# Fitting a nanobody to a charged helical surface

How can a binder grip a surface where positive and negative charges lie side by side and large hydrophobic groups are scarce? This site, on a four helix bundle protein from an unclassified Gemmatimonas, mixes arginines and carboxylates with small residues, so any approaching side chain has both shape and charge to accommodate.

Target sequence: MPTHRDLKVWQRSHDLAARIHDVTRGNPAATAPDLVSQIRRSAQSIPANIAEGRGLRTNPQFRRHLDIALGSAAETDAHLSVCLDRDLLSAKLVLDLRDELSTIQRMLVALKGSLPQR

Starting nanobody (VHH): EVQLVESGGRLVRTGGSLRLSCAASGLTDGDYIMSWFRQAPGKEREVVADIRSSSSFTWHADFVKGRFTISRDNAKNTVYLQMNSLKPEDTAVYYCARLSIYRPSRPKHWGQGTQVTVSS

A model of the two together, with the target as the first chain:
Amino acid sequence: MPTHRDLKVWQRSHDLAARIHDVTRGNPAATAPDLVSQIRRSAQSIPANIAEGRGLRTNPQFRRHLDIALGSAAETDAHLSVCLDRDLLSAKLVLDLRDELSTIQRMLVALKGSLPQR
Amino acid sequence: EVQLVESGGRLVRTGGSLRLSCAASGLTDGDYIMSWFRQAPGKEREVVADIRSSSSFTWHADFVKGRFTISRDNAKNTVYLQMNSLKPEDTAVYYCARLSIYRPSRPKHWGQGTQVTVSS
């Protein structure tokens, strides 16, 4: 039974959201709880929209959800920049997360472009 | 409690313009999507445009691209739909909705709707 779990981009975005949750525990959560809440939410929205969109009846509906996921990826990137600027996460960690996020964004664009018009 | 009130719908002629407003109250902090939907008689409700609460991210359905623009004024807690180059096919009840960024296909809050009629 095919599901969103068969999509590489879902798996990577799911893992990224888990990674972001893990690295924001402790000092980031204690010192910047609003920022941590925001980055966790935007990161979790990526796999959530891939999953919901995969279950919809039409490709235009799926493409809309992929666009929402791309918006969440852009917001996650912006929040990572703030985490770096406030020294809440190391530069090495932020670069690693942004590299993975950039890969996910390219995969979302490719998936969206691969869908039939209907 | 979230309440959404649409206004601005009226009769306009083909080629005309109209701006709809959605006044929102009871919104909490967080990241959400505000959307315009429309429903013509005998048809399913369909999404027209989205705007994200936390950014300038917007989305427009292909059938309105270039003609309709969603926007917001956070100071007034109001979302707008600027509708240009109106066609008879745009005749519908227009609804404002608040969506979760996680499950945007299942809006939890709807307004009552505002009627837009485009005459030939």
């Amino acid at each position: 039974m095919p599901t969103h779990r068969d999509l590489k981009v879902w798996q990577r975005s799911h893992d990224l959201a888990a990674r972001i949750h893990d690295v924001t525990r402790g000092n980031p959560a204690a010192t910047a709880p609003d920022l941590v809440s925001q980055i966790r939410r935007s990161a979790q929205s990526i796999p959530a929209n891939i999953a919901e969109g995969r279950g919809l009846r039409t490709n235009p509906q799926f493409r809309r959800h992929l666009d929402i996921a791309l918006g969440s990826a852009a917001e996650t990137d912006a929040h990572l920049s703030v985490c770096l600027d406030r020294d809440l996460l190391s530069a090495k960690l932020v670069l690693d997360l942004r590299d993975e996020l950039s890969t996910i964004q390219r995969m979302l664009v490719a998936l969206k472009g691969s869908l039939p018009q209907r | 409690e979230v309440q959404l009130v649409e206004s601005g719908g009226r009769l306009v002629r083909t080629g005309g313009s109209l701006r709809l407003s959605c006044a929102a109250s009871g919104l909490t902090d967080g990241d959400y999507i505000m959307s315009w939907f429309r429903q013509a008689p005998g048809k399913e409700r369909e999404v027209v445009a989205d705007i994200r609460s936390s950014s300038s991210f917007t989305w427009h359905a292909d059938f309105v691209k270039g003609r309709f623009t969603i926007s917001r004024d956070n100071a007034k807690n109001t979302v707008y739909l600027q509708m240009n180059s109106l066609k008879p096919e745009d005749t519908a009840v227009y609804y404002c909705a608040r969506l979760s960024i996680y499950r945007p296909s299942r809006p939890k809050h709807w307004g009552q709707g505002t009627q837009v009629t485009v005459s030939s």

All structures and binding outcomes here are computed predictions, and none has been measured. Numbering is sequential along each chain and follows no antibody scheme. Each variant is built on the template, meaning the best design so far. Residues belong to the binder unless identified as the target's.

## 1. I101R

Problem: Is I101R, in CDR3, favourable or unfavourable for binding?

Solution: It is predicted to be strongly unfavourable. I101 rests against target S45, and its backbone hydrogen-bonds to target S45 and N49. With arginine, no reliable complex emerges, perhaps because these surroundings cannot accommodate a long, charged side chain. The template stays.

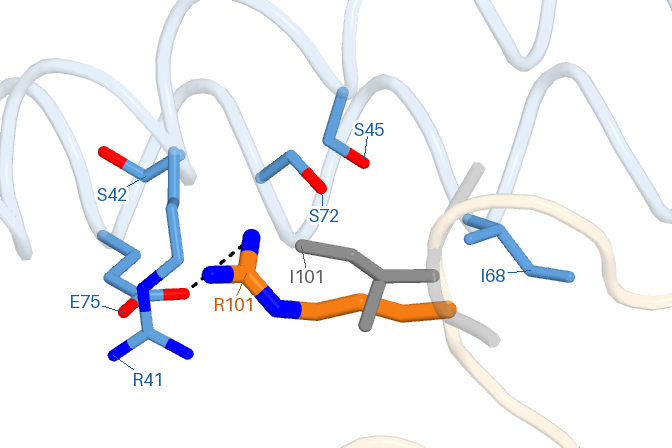
I101R is shown near target R41, S45, S72 and E75, with the old side chain gray, the new one orange and target residues blue. The close-ups each come from a single predicted structure, whose polar contacts are dashed; a bond that most other predictions lack is treated as absent in the text.

## 2. W59E

Problem: With W59E in CDR2, would the complex be more or less stable?

Solution: Less stable, as modelled. W59 lies against target R64 and D67 and hydrogen-bonds to the latter. Glutamate keeps only the contact with target D67, bringing like charges together, while S55 loses its hold on target E75. Repulsion and lost aromatic surface probably both contribute. W59 stays.

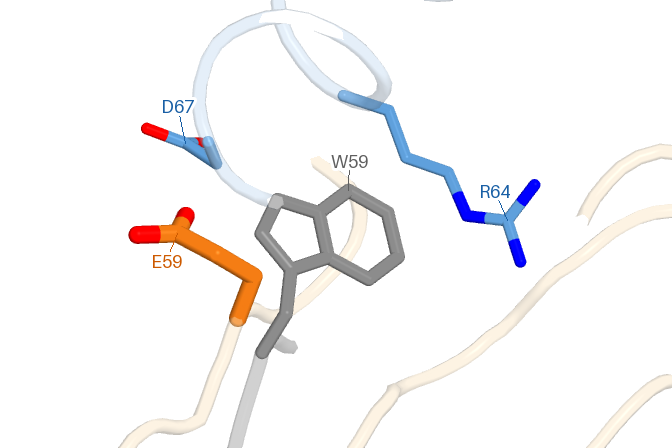
W59E is shown with target R64 and D67.

## 3. S54H

Problem: Is S54H, in CDR2, an improvement or a regression?

Solution: Neither; predicted binding is on par with the template, which is kept. Serine's hydrogen bond to target E75 gives way to a glancing contact, and W59 loses its hydrogen bond to target D67. Neither bond appears essential.

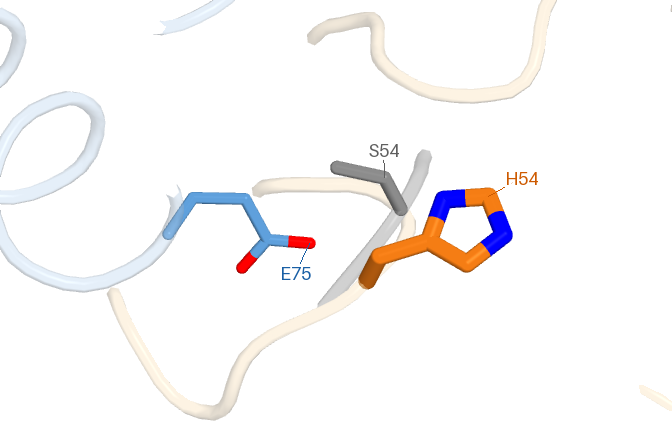
S54H is shown beside target E75.

## 4. R52F

Problem: Is R52F, in CDR2, tolerated without loss of affinity?

Solution: No, predicted affinity falls. R52 forms a salt bridge with target E75 and hydrogen-bonds to target S72 and the backbone of target I68. Phenylalanine settles against target I68, G71 and E75 but cannot make those bonds. S55 and R103 also lose contacts. The new packing seems insufficient compensation, and the template is unchanged.

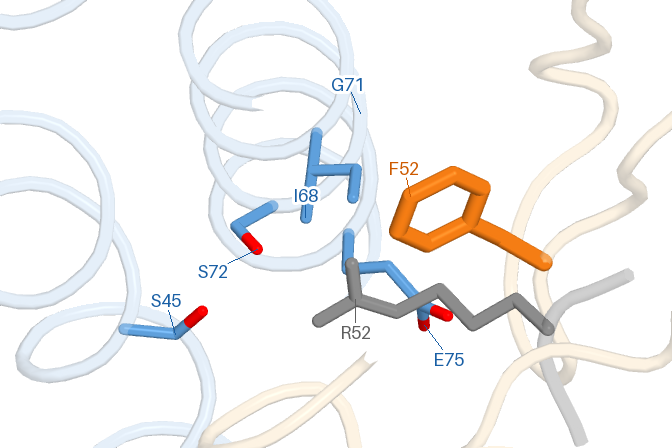
R52F is shown among target I68, G71, S72 and E75.

## 5. R52M

Problem: Does R52M compromise binding?

Solution: Yes, severely, according to the prediction. Methionine is long and flexible but lacks the charged group that engages target S72 and E75. That loss may explain why the variant has no convincing docked structure. It is dropped.

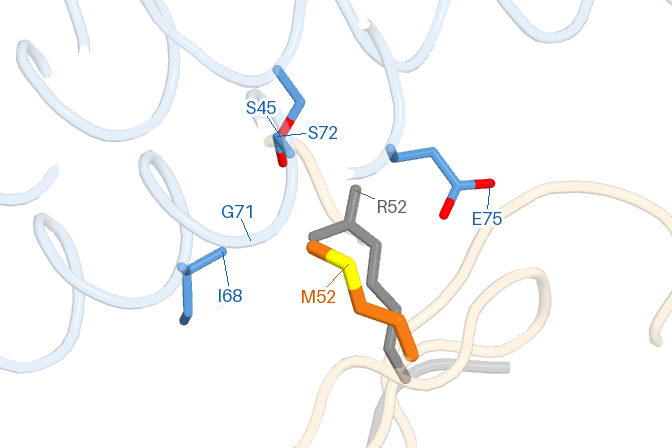
R52M is shown among target I68, G71, S72 and E75.

## 6. I101L

Problem: Should I101L be prioritized when choosing binders to make?

Solution: No; expected binding falls, so the template stands. Leucine preserves hydrophobicity and could in principle keep the backbone bonds to target S45 and N49, yet the binder cannot be placed with confidence. Side-chain shape may matter, but the contacts offer no explanation.

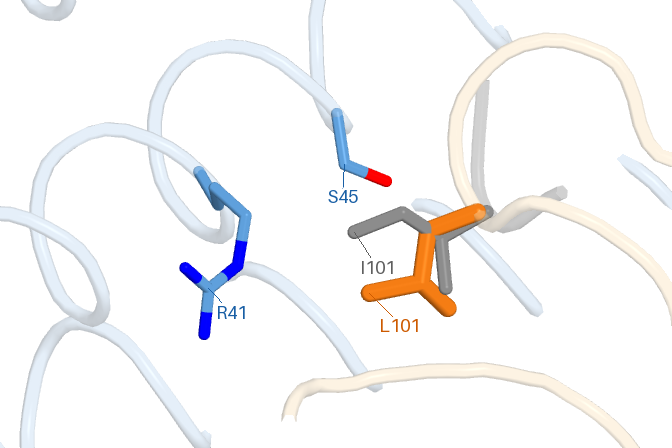
I101L is shown with target R41 and S45.

## 7. S55K and I101L

Problem: Is pairing S55K in CDR2 with I101L favourable or unfavourable?

Solution: Strongly unfavourable in the prediction, and neither is kept. S55 hydrogen-bonds to target E75, and I101 touches target S45. Lysine might seem suited to a carboxylate, but no dependable complex results. Since I101L alone costs less, lysine probably adds to the damage in this pairing.

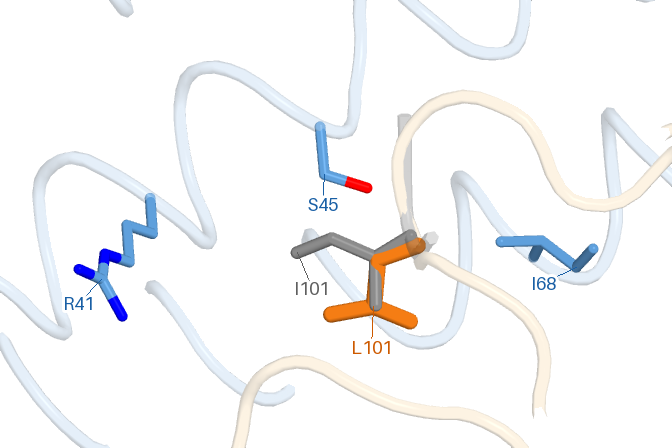
The I101L part of the pair is shown with target R41, S45 and I68.

## 8. R52Q

Problem: Would R52Q make the complex more or less stable?

Solution: Much less stable, as computed. Glutamine can hydrogen-bond, but it is shorter than arginine and cannot form the salt bridge with target E75. The binding geometry becomes uncertain, suggesting that polarity alone is insufficient here. The template stays.

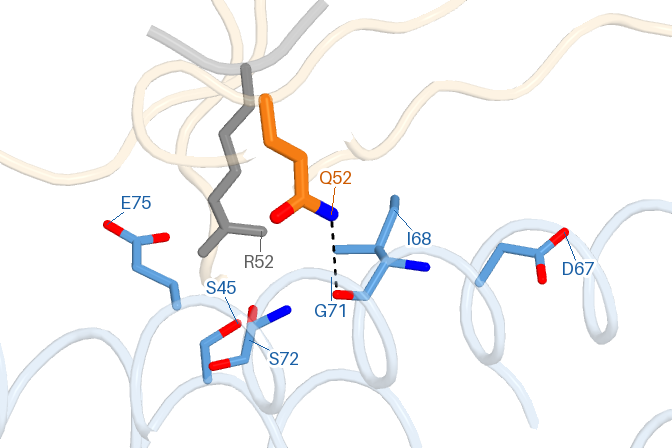
R52Q is shown near target D67, I68, S72 and E75.

## 9. S35D

Problem: Is S35D, in CDR1, an improvement or a regression?

Solution: A large predicted regression, so S35 stays. Serine only grazes target R64, which already pairs with D50. The aspartate variant has no trustworthy placement, possibly because a second carboxylate crowds that pair or is costly to bury.

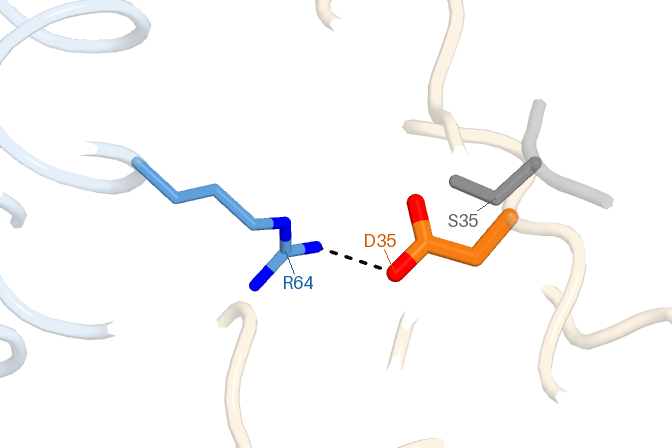
S35D is shown beside target R64.

## 10. G30E

Problem: Is G30E, in CDR1, tolerated without loss of affinity?

Solution: Yes, with predicted affinity about unchanged. Glycine scarcely reaches target R41, whereas glutamate forms a salt bridge with it. However, R52 and S55 lose contacts with target E75, which may cancel the gain. The mutation is not carried forward.

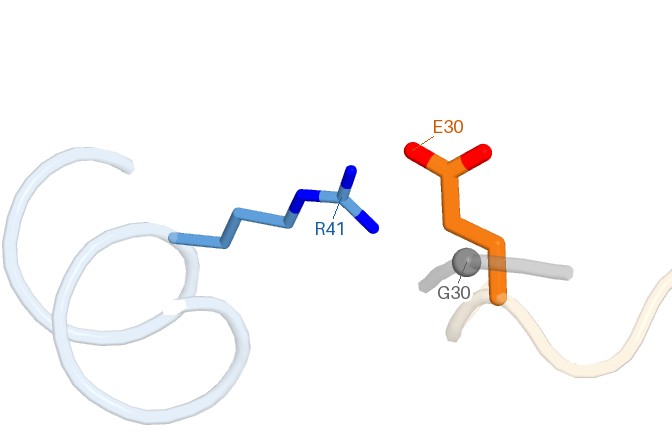
G30E is shown beside target R41.

## 11. S54R

Problem: Does S54R compromise binding?

Solution: No, modelled binding is about the same. Arginine gives up serine's hydrogen bond and merely brushes target Q38 and E75, while R52 loses its salt bridge. The contacts do not explain why this costs so little. The template is retained.

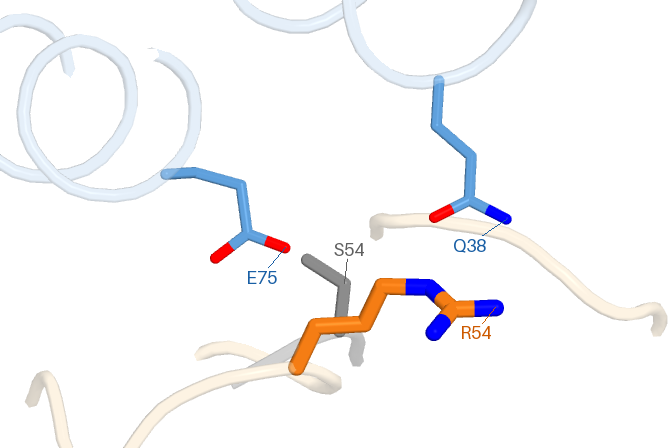
S54R is shown with target Q38 and E75.

## 12. R103A

Problem: Does R103A, in CDR3, deserve priority?

Solution: Not particularly; expected binding is essentially unchanged, and R103 stays. Arginine leans on target E52, which alanine hardly reaches, and S55 loses its packing against target E75. The long side chain at 103 appears to contribute little.

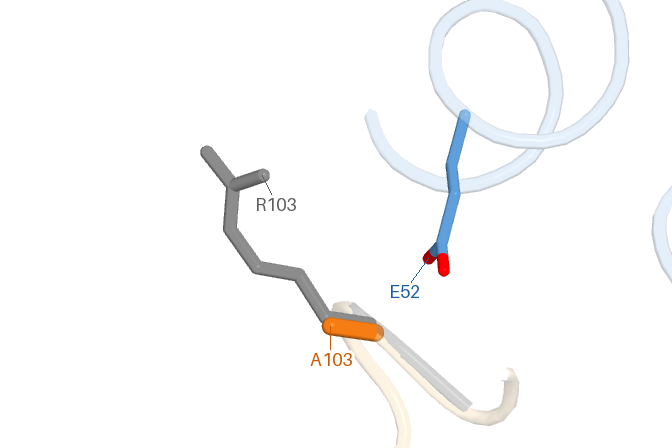
R103A is shown beside target E52.

## 13. D31S

Problem: Is D31S, in CDR1, favourable or unfavourable?

Solution: It is predicted to be favourable and enters the template. D31 places a negative charge near target E75. Serine instead hydrogen-bonds to that carboxylate, and its backbone bonds to target R41. Elsewhere, R52 gains contact with target G71 and F57 with target L70, while R52 and S55 lose contacts with target E75. Relief of repulsion is a likely reason for the gain.

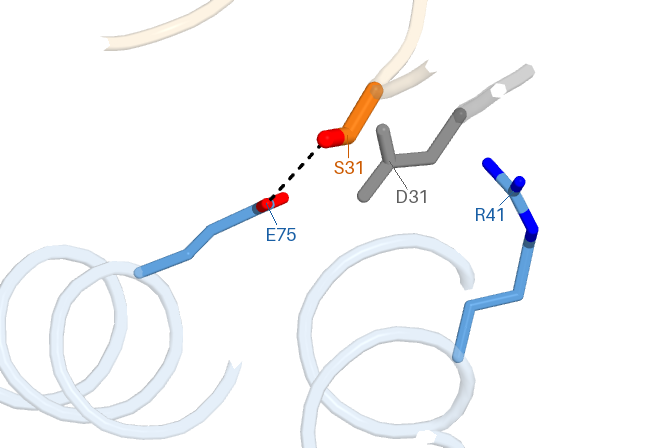
D31S is shown with target R41 and E75.

## 14. W59K

Problem: Would W59K leave the complex more or less stable?

Solution: Far less stable, by prediction, with no credible bound arrangement. Tryptophan spans target R64 and D67. Lysine might attract the aspartate but repel the arginine. Since both charges tried here fare badly, the broad ring is probably what matters. W59 stays.

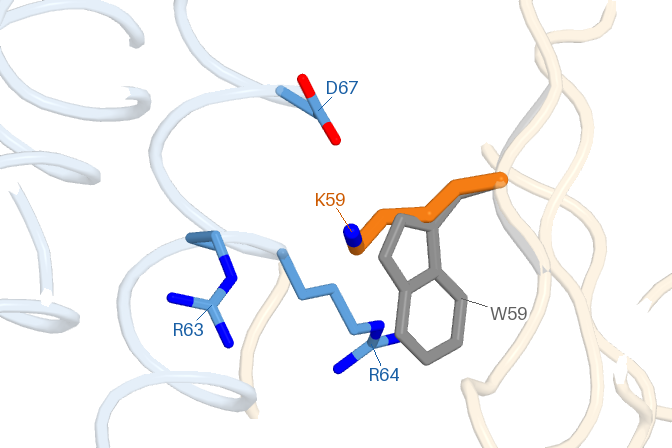
W59K, laid onto the earlier design's pose, is shown with target R63, R64 and D67.

## 15. G30S and R52F

Problem: Are G30S and R52F together an improvement or a regression?

Solution: An improvement in predicted binding, and both enter the template. S30 hydrogen-bonds to target R41, which glycine only skimmed. F52 gives up arginine's bonds to target S72 and E75 and lies over target I68 and G71, where the absence of a glycine side chain can leave room for a ring. F57, Y102 and R103 gain contacts with target I68, S45 and E52, respectively. S31 loses its bond to target E75, and F57 leaves target L70.

R52F alone was unfavourable in the starting design, so context appears to matter. G30S, the inherited D31S or both could make the difference; no variant separates them.

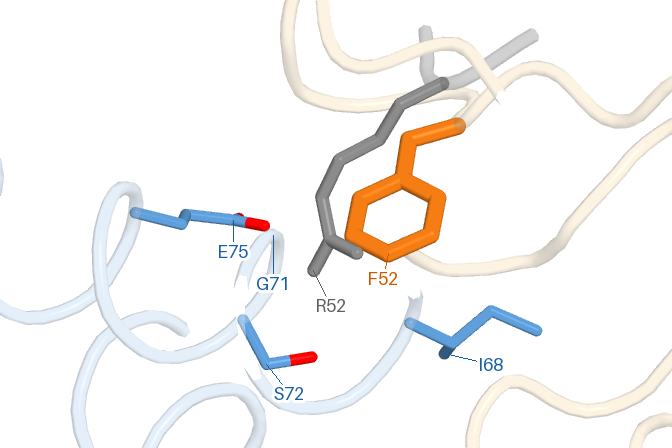
The R52F part of the pair is shown with target I68, G71, S72 and E75.

## 16. I101R

Problem: Does the current template tolerate I101R without loss of affinity?

Solution: Yes, and predicted affinity even improves, so the mutation is kept. Arginine gives up isoleucine's packing against target R41 and S45 but preserves the backbone bonds to target S45 and N49. It adds a hydrogen bond to target S72 and a salt bridge with target E75, which S55 touches again.

These new partners previously belonged to R52. In variant 1, the two arginines may have competed for them, whereas F52 leaves them available. The CDR1 mutations may also contribute.

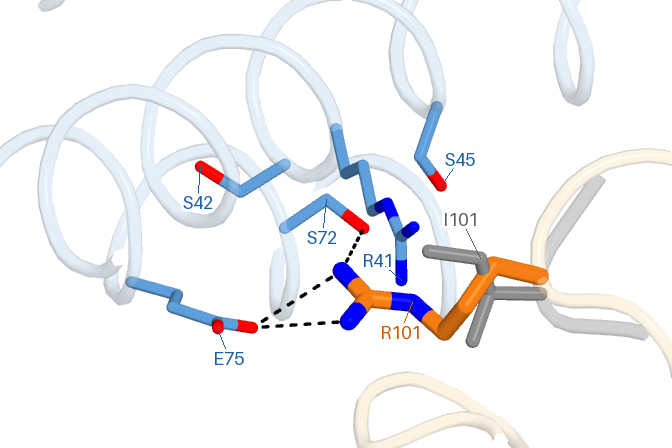
I101R is shown near target R41, S45, S72 and E75.

## 17. S105F

Problem: Does S105F, in CDR3, compromise binding?

Solution: Yes, computed binding drops sharply, and S105 stays. Serine hydrogen-bonds to target E52 through both backbone and side chain. Phenylalanine yields no well-defined complex, plausibly because it removes the hydroxyl and its bulk displaces the loop.

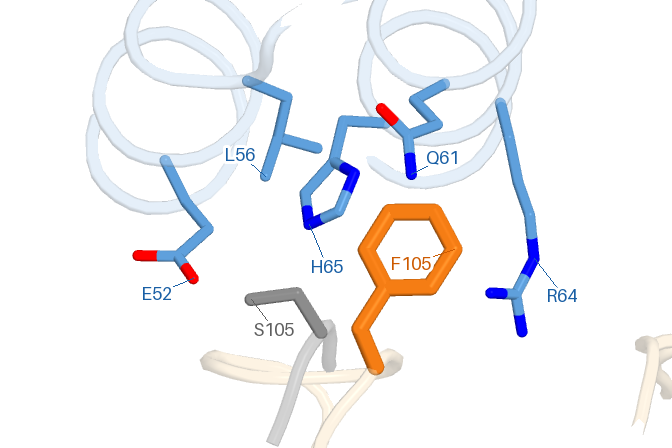
S105F is shown among target E52, L56, Q61, R64 and H65.

## What this target wants from a binder

The best design is variant 16, carrying G30S, D31S, R52F and I101R. Its interface is confidently modelled, and its predicted binding is far better than that of the start.

Final sequence: EVQLVESGGRLVRTGGSLRLSCAASGLTDSSYIMSWFRQAPGKEREVVADIFSSSSFTWHADFVKGRFTISRDNAKNTVYLQMNSLKPEDTAVYYCARLSRYRPSRPKHWGQGTQVTVSS

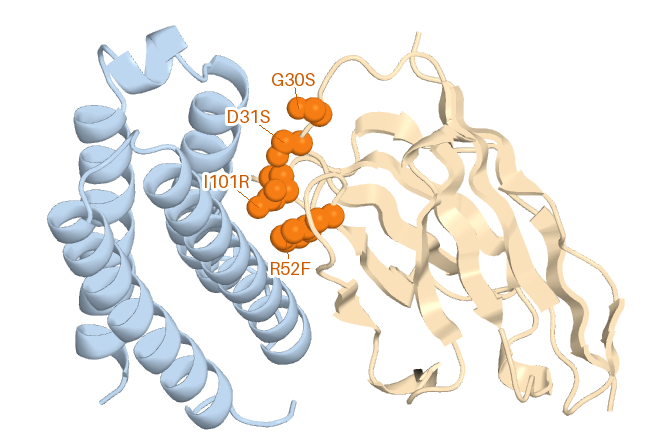
The final complex is shown with the target pale blue, the binder pale orange and side chains that differ from the start as orange spheres.

The predictions favour one arginine engaging target S72 and E75, supplied in the best design by position 101. Beside it, aromatic F52, F57 and W59 together cover target R64, D67, I68 and G71. D29 and D50 pair with target R41 and R64, respectively. In CDR3, the backbone at 101 bonds to target S45 and N49, Y102 and P104 provide packing, and small, polar S105 holds target E52. Neutral serine is preferred to aspartate at 31, while 54 and 103 tolerate the replacements tried.

The predictions argue against glutamate or lysine at 59, aspartate at 35 and a bulky ring at 105. In the starting context they also disfavour leucine at 101 and methicone or glutamine at 52. Positions 30, 31, 52 and 101 are best considered together, because a mutation that lowers predicted binding in one template can belong to a better design once its neighbours change.